Student: How does an antibody grip a surface where positively charged arginines and lysines lie among nonpolar side chains and exposed backbone? The target is a bacterial Phage-Barnase-EndoU-ColicinE5/D-RelE like nuclease 2 domain-containing protein, and the binder is an Fv, numbered sequentially along each chain.

Target: MDTVISVDGVPIRLTEERWFHIVENLDDMAGHYDDVLETVADPDLVLPGYRGSLIAVRNYGRKRYLFAIYRQVSCDDGFVITAYFDSKINRKRAIWKKT

Starting design: VH: EVQLVQSGAEVKKPGASVKVSCKASGYSFDGYYMYWVRQAPGQGLEWIGEISSSDGETNFNEKFKSRATLTVDTSTSTAYLELSSLRSEDTAVYYCARPHPPSYWGQGTLVTVSS VL: DIQMTQSPSSLSASVGDRVTITCKASQNIIDYLAWFQQKPGKAPKGLIRSADELESGVPSRFSGSGSGTDFTLTISSLQPEDFATYYCQQYYSNVSTFGQGTKVEIK

This is the structural model for those sequences.
């Protein structure tokens, strides 16, 4: 289990259980554990997600965007829900953007 | 502690402009969006628009797009709303707000437009 | 623009009552809906995001439900400090909109 700090200063955990679920359901995510952590810590955009989640988005070039969906439970705790690659950002209102 | 502190009340004549400031503290201003909302006396909340502190990107309620200007000064962590060609219908309390949860609101700025 | 219609416009209630306020969107907004409380002369205060997620420090007597176009704010046991005006807001589109408000008054 590894923890990174979100744009809001909240520690966000990526648990082995969540990572297993990600790669079990999304074959193309295998090998990208550190990329998920990097995306939460240093995104290009943060979007509002479904059910109070947040979506960190980072551009990995060649029209590959990593989406890391996470939840902030408190100012001191949060966790990654899931992650995936997509070639497009279907823009919902961004709530944070990298300077 | 996050605070949004707005400039003081203004009295303007029709046709004038007003510029309301909103100084942020207690968080890293860069990256976050700032909303502007107004409320006419006895009326509901009306969303004016938003601005990105990172690149100045804006989205507006179409009603205000031709008369409203949103700006930021990241060196002072301050957002500005300027509304031109004022009419009596623009009399309202103007709020800035950071929408990113948890939400934070400024104390409001009363702008009165009267002849 | 997405129209947000609240019902009722006002209501009278007693301390201890269960209060229900509804909000209807003119199109599907999934769960991108927030509820705010506002007392006279004060800025709005955030209560709920994502239709059913309480903001920090909000009492558990407040709850939200719904998705798509139909949303509900419930106060399970009204307290004296809950007499206020309540607004829903959609943040699904780049142009956000509020409902017209619901005033909750003491009976």
């Amino acid at each position: 289990m590894d923890t990174v700090i979100s744009v809001d200063g909240v520690p966000i955990r990526l648990t082995e259980e969540r990572w297993f679920h990600i790669v079990e359901n999304l074959d193309d995510m295998a090998g990208h554990y550190d990329d998920v952590l990097e995306t939460v810590a240093d995104p290009d955009l943060v979007l509002p997600g479904y059910r109070g989640s947040l979506i960190a988005v980072r551009n990995y070039g060649r029209k590959r965007y990593l989406f890391a969906i996470y939840r902030q439970v408190s100012c001191d705790d949060g966790f990654v829900i899931t992650a995936y690659f997509d070639s497009k950002i279907n823009r919902k209102r961004a709530i944070w953007k990298k300077t | 502690e996050v605070q949004l502190v707005q400039s003081g009340a203004e009295v303007k004549k029709p046709g004038a402009s007003v510029k309301v400031s909103c100084k942020a503290s207690g968080y890293s201003f860069d990256g976050y969006y700032m909303y502007w909302v107004r409320q006419a006396p006895g009326q509901g909340l009306e969303w004016i628009g938003e601005i990105s502190s990172s690149d100045g990107e804006t989205n507006f309620n179409e009603k205000f797009k031709s008369r409203a200007t949103l700006t930021v000064d990241t060196s002072t962590s301050t957002a500005y709303l300027e509304l031109s060609s004022l009419r009596s219908e623009d009399t309202a309390v103007y709020y800035c707000a950071r929408p990113h949860p948890p939400s934070y609101w400024g104390q409001g700025t009363l702008v009165t437009v009267s002849s | 623009d997405i129209q947000m219609t609240q019902s009722p416009s006002s209501l009278s209630a007693s301390v201890g009552d269960r209060v229900t306020i509804t909000c209807k969107a003119s199109q599907n907004i999934i769960d991108y809906l927030a509820w705010f409380q506002q007392k006279p002369g004060k800025a709005p205060k955030g209560l709920i995001r994502s239709a059913d997620e309480l903001e920090s420090g909000v009492p558990s007597r407040f709850s939200g439900s719904g998705s798509g176009t139909d949303f509900t704010l419930t106060i399970s046991s009204l307290q004296p400090e809950d007499f206020a005006t309540y607004y829903c807001q959609q943040y699904y589109s780049n142009v956000s909109t509020f409902g017209q408000g619901t005033k909750v008054e003491i009976k």

Tutor: At the start, heavy-chain E50, D55 and E57 and light-chain D52 and E53 form salt bridges, while tyrosines supply packing and hydrogen bonds. All structures and outcomes here are computed predictions, with no experiment behind them.

Student: Heavy-chain H100, in CDR-H3, rests against target I95. What does H100Y do?

Tutor: It is predicted to improve binding, so this variant becomes the parent, the design on which further edits build. Tyrosine keeps target I95 and adds L54, probably because its larger ring covers more nonpolar surface.

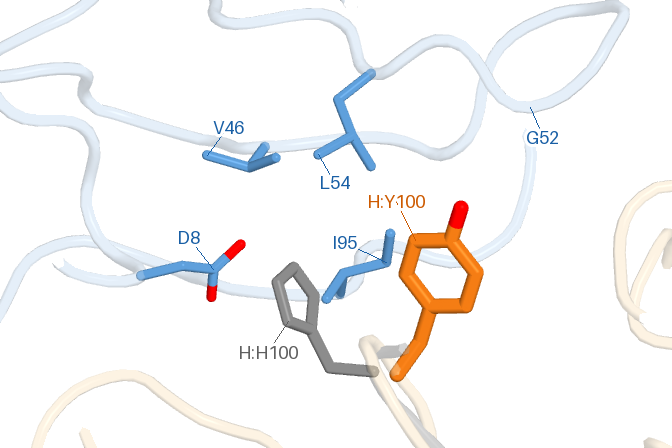
Heavy-chain H100Y, with the old side chain gray, the new one orange, and target D8, V46, G52, L54 and I95 blue. In every panel, a dashed line is a polar contact in that particular model; the text follows the consensus of the predictions, so the two can differ.

Student: Heavy-chain D30 grazes target W96 and T99, heavy-chain G31 shares a backbone hydrogen bond with target K97, and light-chain Y91 meets target P48. What about heavy-chain D30Q and G31P with light-chain Y91H?

Tutor: The combination is predicted to be severely damaging, and no reliable complex emerges. Proline restricts the backbone and lacks an amide hydrogen, so it may disrupt the pairing with target K97, though any of the edits could contribute.

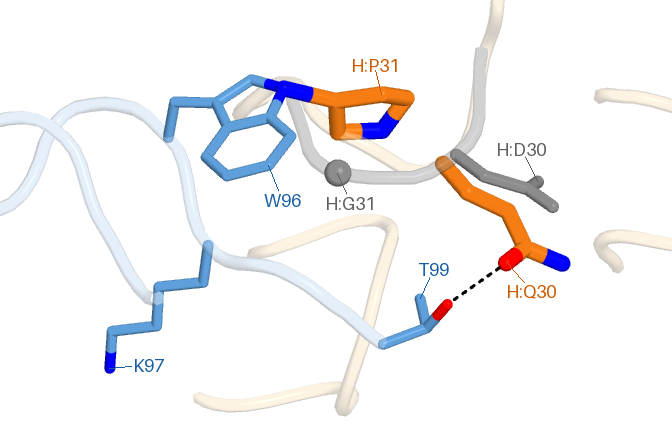
Heavy-chain G31P and D30Q beside target W96, K97 and T99.

Student: Consider heavy-chain D30A and S54A with light-chain Y32F. The aspartate skims target W96 and T99, the serine contacts target K97 and T99, and the tyrosine covers target P48 and G49, hydrogen-bonding to the P48 backbone.

Tutor: These edits are predicted to be tolerated, with no gain, so the parent stays. Their packing persists without the hydrogen bond, suggesting that the tyrosine's hydroxyl is dispensable in this combination.

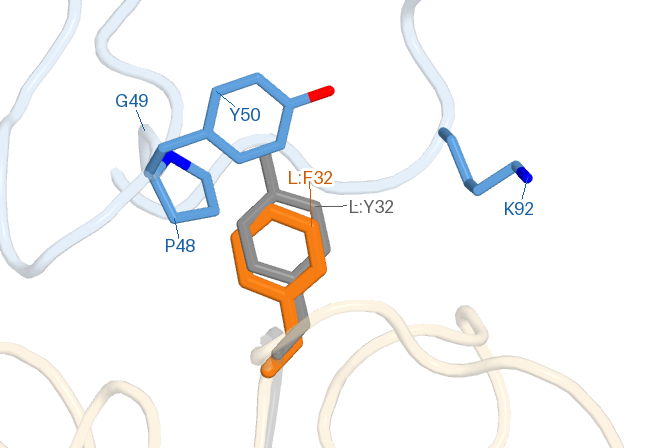
Light-chain Y32F near target P48, G49, Y50 and K92.

Student: What about light-chain D31K, Y91R and N94T? The aspartate hydrogen-bonds to the target's R51 backbone, the tyrosine leans on target P48, and the asparagine brushes target K92 and R93.

Tutor: Together they are expected to reduce affinity sharply, leaving the binding mode uncertain. Added positive charge may repel this basic surface, but the individual effects cannot be separated.

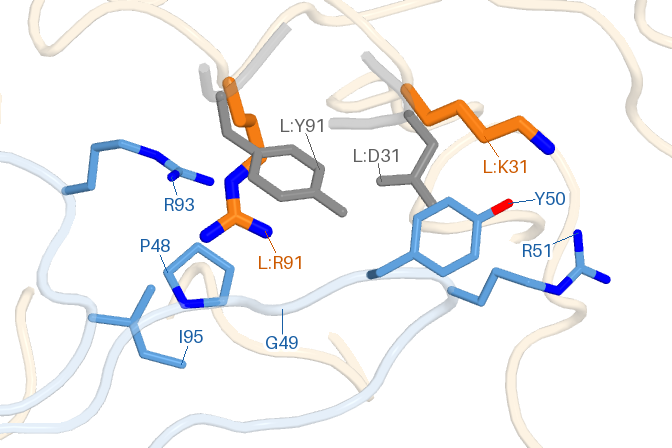
Light-chain D31K and Y91R with target P48, Y50, R51 and R93.

Student: Light-chain Y32 still covers target P48 and G49 and bonds to the P48 backbone. How does Y32I fare?

Tutor: It is predicted to impair binding. Isoleucine only grazes target P48, and light-chain E53 loses its packing against target R51. A shorter, branched side chain apparently cannot replace the broad face of a ring.

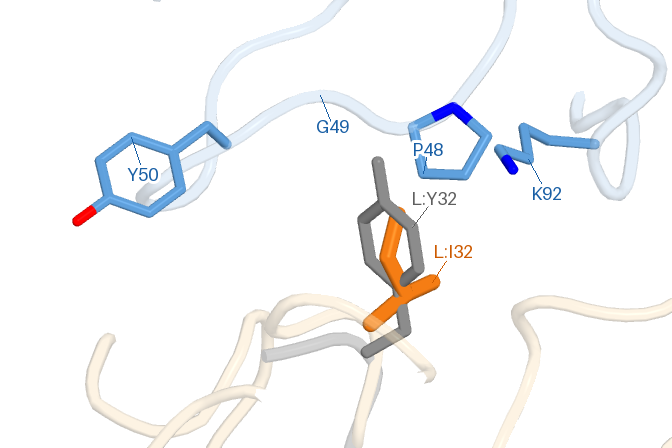
Light-chain Y32I beside target P48, G49, Y50 and K92.

Student: And heavy-chain Y100R, where tyrosine lies against target L54 and I95?

Tutor: That edit is expected to reduce affinity. Arginine keeps target I95 and hydrogen-bonds to the A94 backbone, but gives up L54. Heavy-chain D30 gains a backbone hydrogen bond to target W96, while heavy-chain Y33 and light-chain Y32 and E53 lose packing with target I95, G49 and R51, respectively. The new bonds seem not to repay the lost packing.

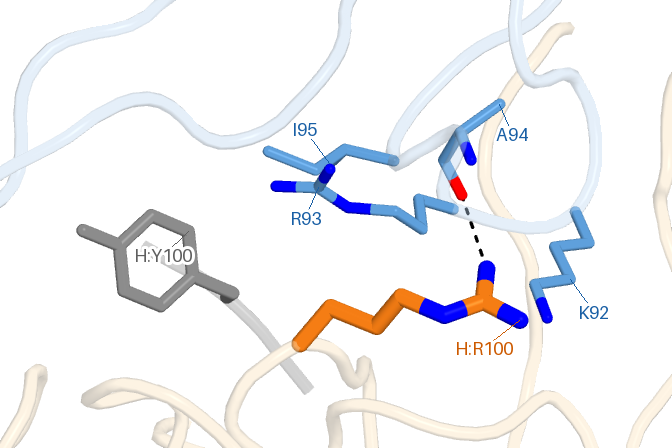
Heavy-chain Y100R near target K92, R93, A94 and I95, with the old binder laid onto the new pose.

Student: Heavy-chain Y33 lies along target A94, I95 and K97. What happens with Y33P?

Tutor: Proline is predicted to impair binding greatly, and the antibody cannot be placed with confidence. Losing the ring and constraining CDR-H1 are both plausible causes.

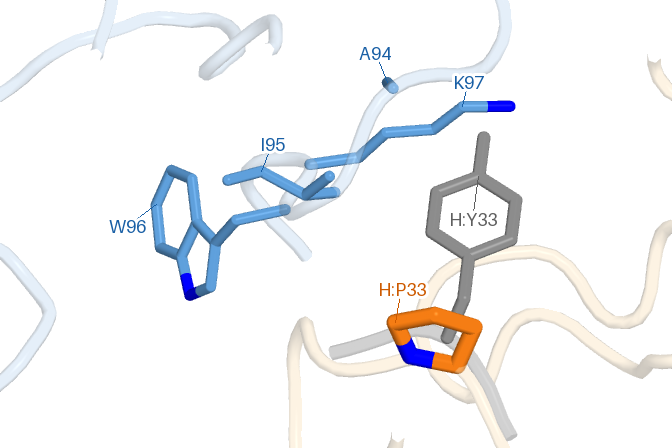
Heavy-chain Y33P with target A94, I95, W96 and K97.

Student: Light-chain S96, in CDR-L3, only just reaches target R93. What about S96T?

Tutor: This is predicted to be advantageous and is carried into the parent. Threonine adds a methyl group but has the same marginal contact with target R93, so the contacts do not explain the gain.

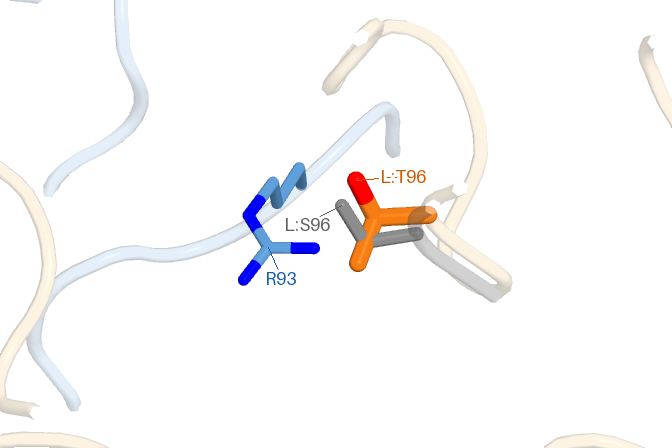
Light-chain S96T near target R93.

Student: Take heavy-chain E57G and Y100F with light-chain S50I. The glutamate forms salt bridges with target R91 and K97, the tyrosine covers target L54 and I95, and the serine contacts target R51 and hydrogen-bonds to the G52 backbone.

Tutor: This variant is expected to reduce affinity greatly, with no dependable bound structure. It removes a negative charge and both hydroxyls, so lost polar interactions may be responsible, though no single edit can be blamed.

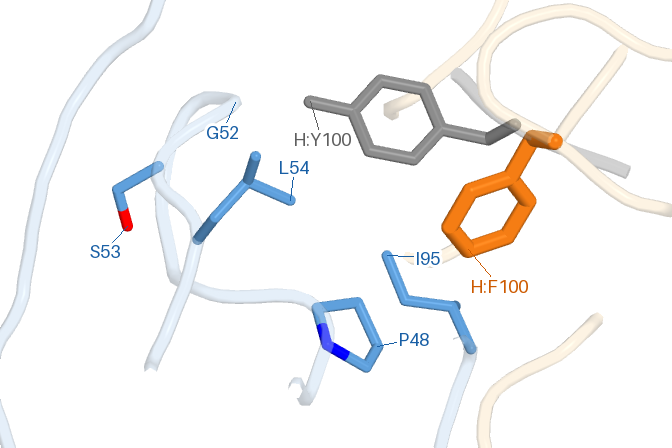
Heavy-chain Y100F among target P48, G52, S53, L54 and I95.

Student: In this parent, light-chain Y32 contacts target K92 as well as P48 and G49, and keeps its hydrogen bond. What does Y32E do?

Tutor: It is predicted to be highly damaging, and the complex becomes uncertain. Despite the nearby lysine, this position probably needs a ring over the target's proline and glycine more than it needs a complementary charge.

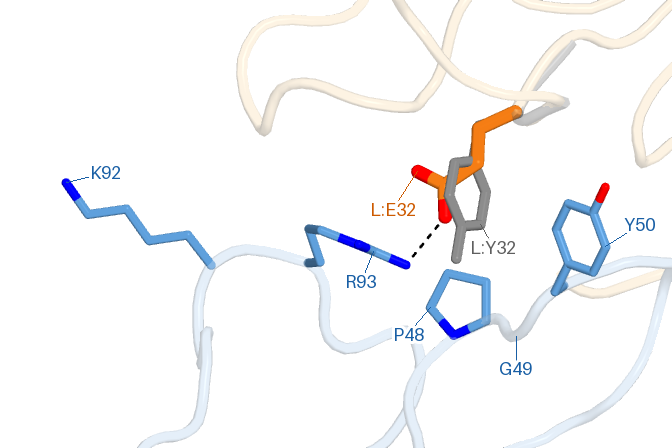
Light-chain Y32E with target P48, G49, Y50, K92 and R93.

Student: What about heavy-chain Y33W and E50W with light-chain S50Q? The tyrosine now hydrogen-bonds to target R91 and K97 besides its packing, the glutamate pairs with target R93, and the serine engages target R51 and G52.

Tutor: The set is predicted to impair binding severely, leaving no trustworthy arrangement to inspect. Every replacement is larger, so crowding is a possible explanation, as is the loss of polar contacts.

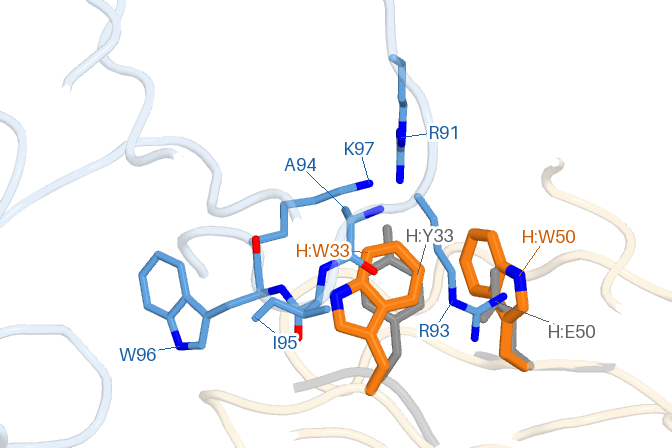
Heavy-chain Y33W and E50W near target R91, R93, A94, I95 and K97, with the variant laid onto the earlier design's pose.

Student: Light-chain Y91 sits against target P48. How does Y91F compare?

Tutor: It is expected to reduce affinity, although phenylalanine still meets target P48. The hydroxyl seems to matter for a reason the contacts do not reveal.

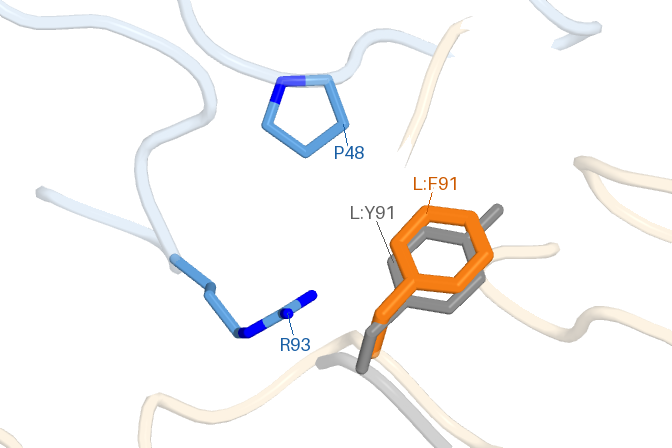
Light-chain Y91F beside target P48 and R93.

Student: And heavy-chain Y100Q, replacing the ring over target L54 and I95?

Tutor: Glutamine is predicted to be very damaging. It loses target L54 and scarcely reaches I95. Since tyrosine also outperforms histidine and arginine, this patch appears to prefer a large aromatic surface.

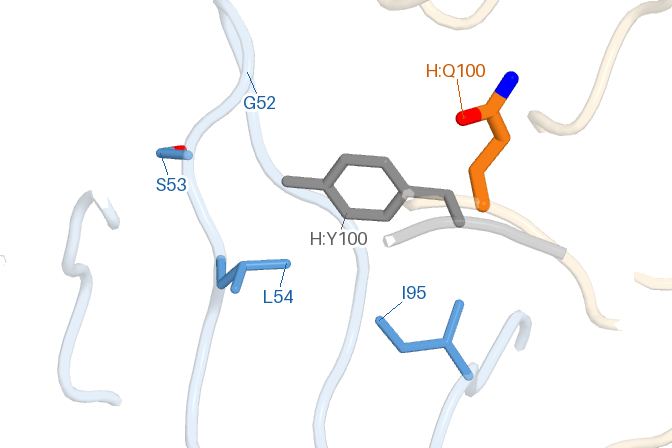
Heavy-chain Y100Q near target G52, S53, L54 and I95.

Student: Consider heavy-chain Y33F with light-chain Y32F and E53Y. Besides packing, the heavy-chain tyrosine hydrogen-bonds to target R91 and K97, and the light-chain tyrosine to target P48. The glutamate forms a salt bridge with target R71.

Tutor: Together these are expected to enhance affinity, and all three enter the parent. Those polar bonds disappear, but heavy-chain F33 still covers target A94, I95 and K97. Light-chain F32 keeps target P48 and G49 and exchanges K92 for Y50 and R93, while light-chain Y53 lies against target R51, G52 and R71. Elsewhere, light-chain R49 gains a hydrogen bond to the target's G52 backbone, and heavy-chain D55 loses packing with target K97. Broader aromatic contact may explain the gain, but no edit can be credited alone.

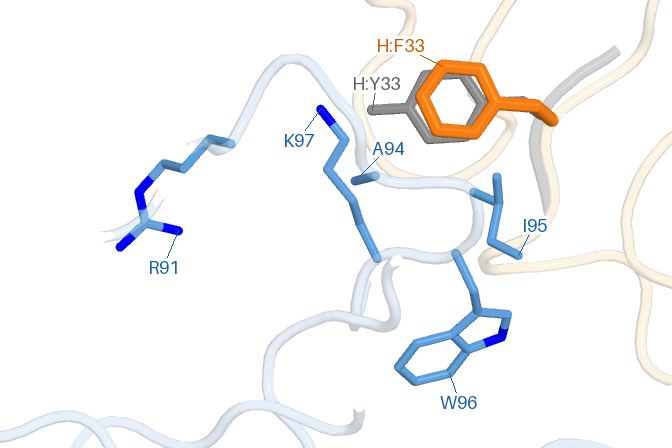
Heavy-chain Y33F with target R91, A94, I95, W96 and K97.

Student: Light-chain Y92 has only glancing contact with target R93. What about Y92L?

Tutor: It is predicted to be tolerated, without displacing the parent. Leucine is just as peripheral, which may explain the unchanged outcome, although heavy-chain Y35 gains a hydrogen bond to target R93.

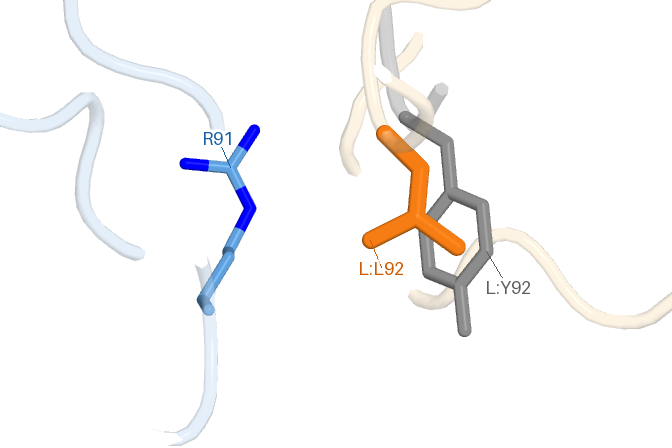
Light-chain Y92L near target R91.

Student: Light-chain R49, a framework residue, touches target G52 and bonds to its backbone. What does R49Y do?

Tutor: The edit is predicted to impair binding. Tyrosine still touches target G52 but loses the hydrogen bond. Heavy-chain Y35 gains packing and a hydrogen bond with target R93, and light-chain Y53 bonds to the target's R51 backbone, yet these apparently fail to compensate.

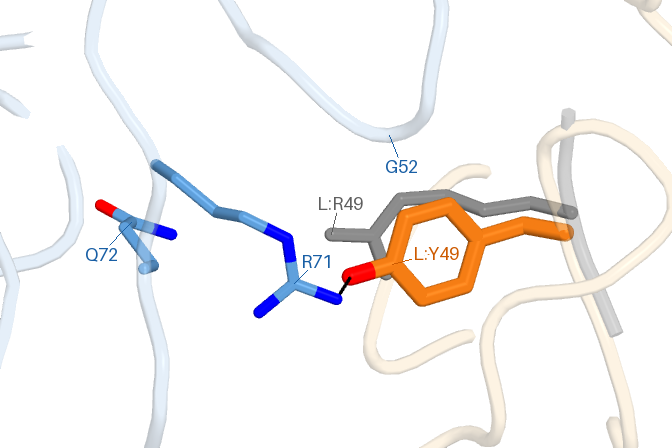
Light-chain R49Y beside target G52, R71 and Q72.

Student: Heavy-chain E50 has no persistent target contact in this parent. What about E50G?

Tutor: This is predicted to improve binding, and it is kept. Glycine makes no lasting contact either, but light-chain N94 now rests against target K92. Removing an acid that no longer pairs with the target may let nearby loops settle, though the contacts leave the cause unclear.

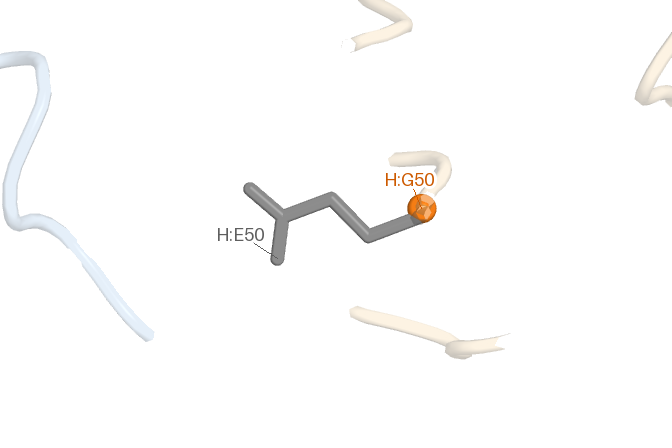
Heavy-chain E50G, with no target residue close enough to be drawn.

Student: Which design is best overall?

Tutor: The one combining heavy-chain Y33F, E50G and H100Y with light-chain Y32F, E53Y and S96T. These edits are expected to enhance affinity greatly over the start, and the interface is modelled with confidence.

Final design: VH: EVQLVQSGAEVKKPGASVKVSCKASGYSFDGYFMYWVRQAPGQGLEWIGGISSSDGETNFNEKFKSRATLTVDTSTSTAYLELSSLRSEDTAVYYCARPYPPSYWGQGTLVTVSS VL: DIQMTQSPSSLSASVGDRVTITCKASQNIIDFLAWFQQKPGKAPKGLIRSADYLESGVPSRFSGSGSGTDFTLTISSLQPEDFATYYCQQYYSNVTTFGQGTKVEIK

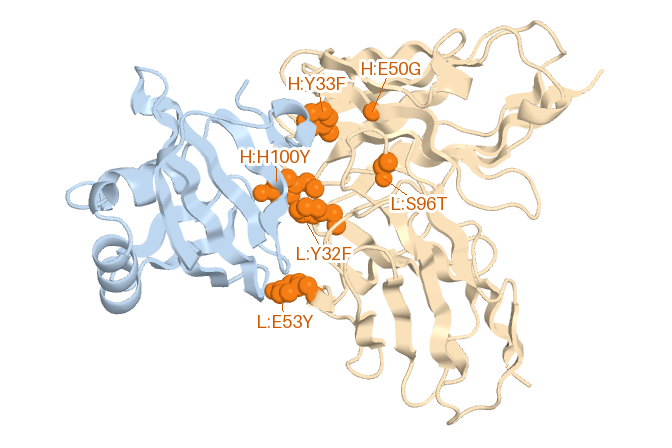
The final complex, with the target pale blue, the binder pale orange and side chains that differ from the start as orange spheres.

Student: So what does this target want from a binder?

Tutor: The predictions favor aromatic rings along its strands. Heavy-chain position 100 prefers tyrosine, which ends up against target V7, D8, V46, L54, I95 and W96. Phenylalanine serves at heavy-chain 33 and light-chain 32, in combination with light-chain Y53, whereas light-chain 91 does better with its hydroxyl.

Around those rings, the favored design hydrogen-bonds to the target's backbone through heavy-chain G31 and Y32 and light-chain D31, R49 and S50, and pairs the acids at heavy-chain 55 and 57 with target K97. Heavy-chain G50 and light-chain T96 seem to help indirectly. The predictions argue against nonaromatic replacements for the central rings and against proline in CDR-H1. More tentatively, since those edits come in groups, they also discourage adding positive charge opposite the basic residues or bulk at position 50 of either chain.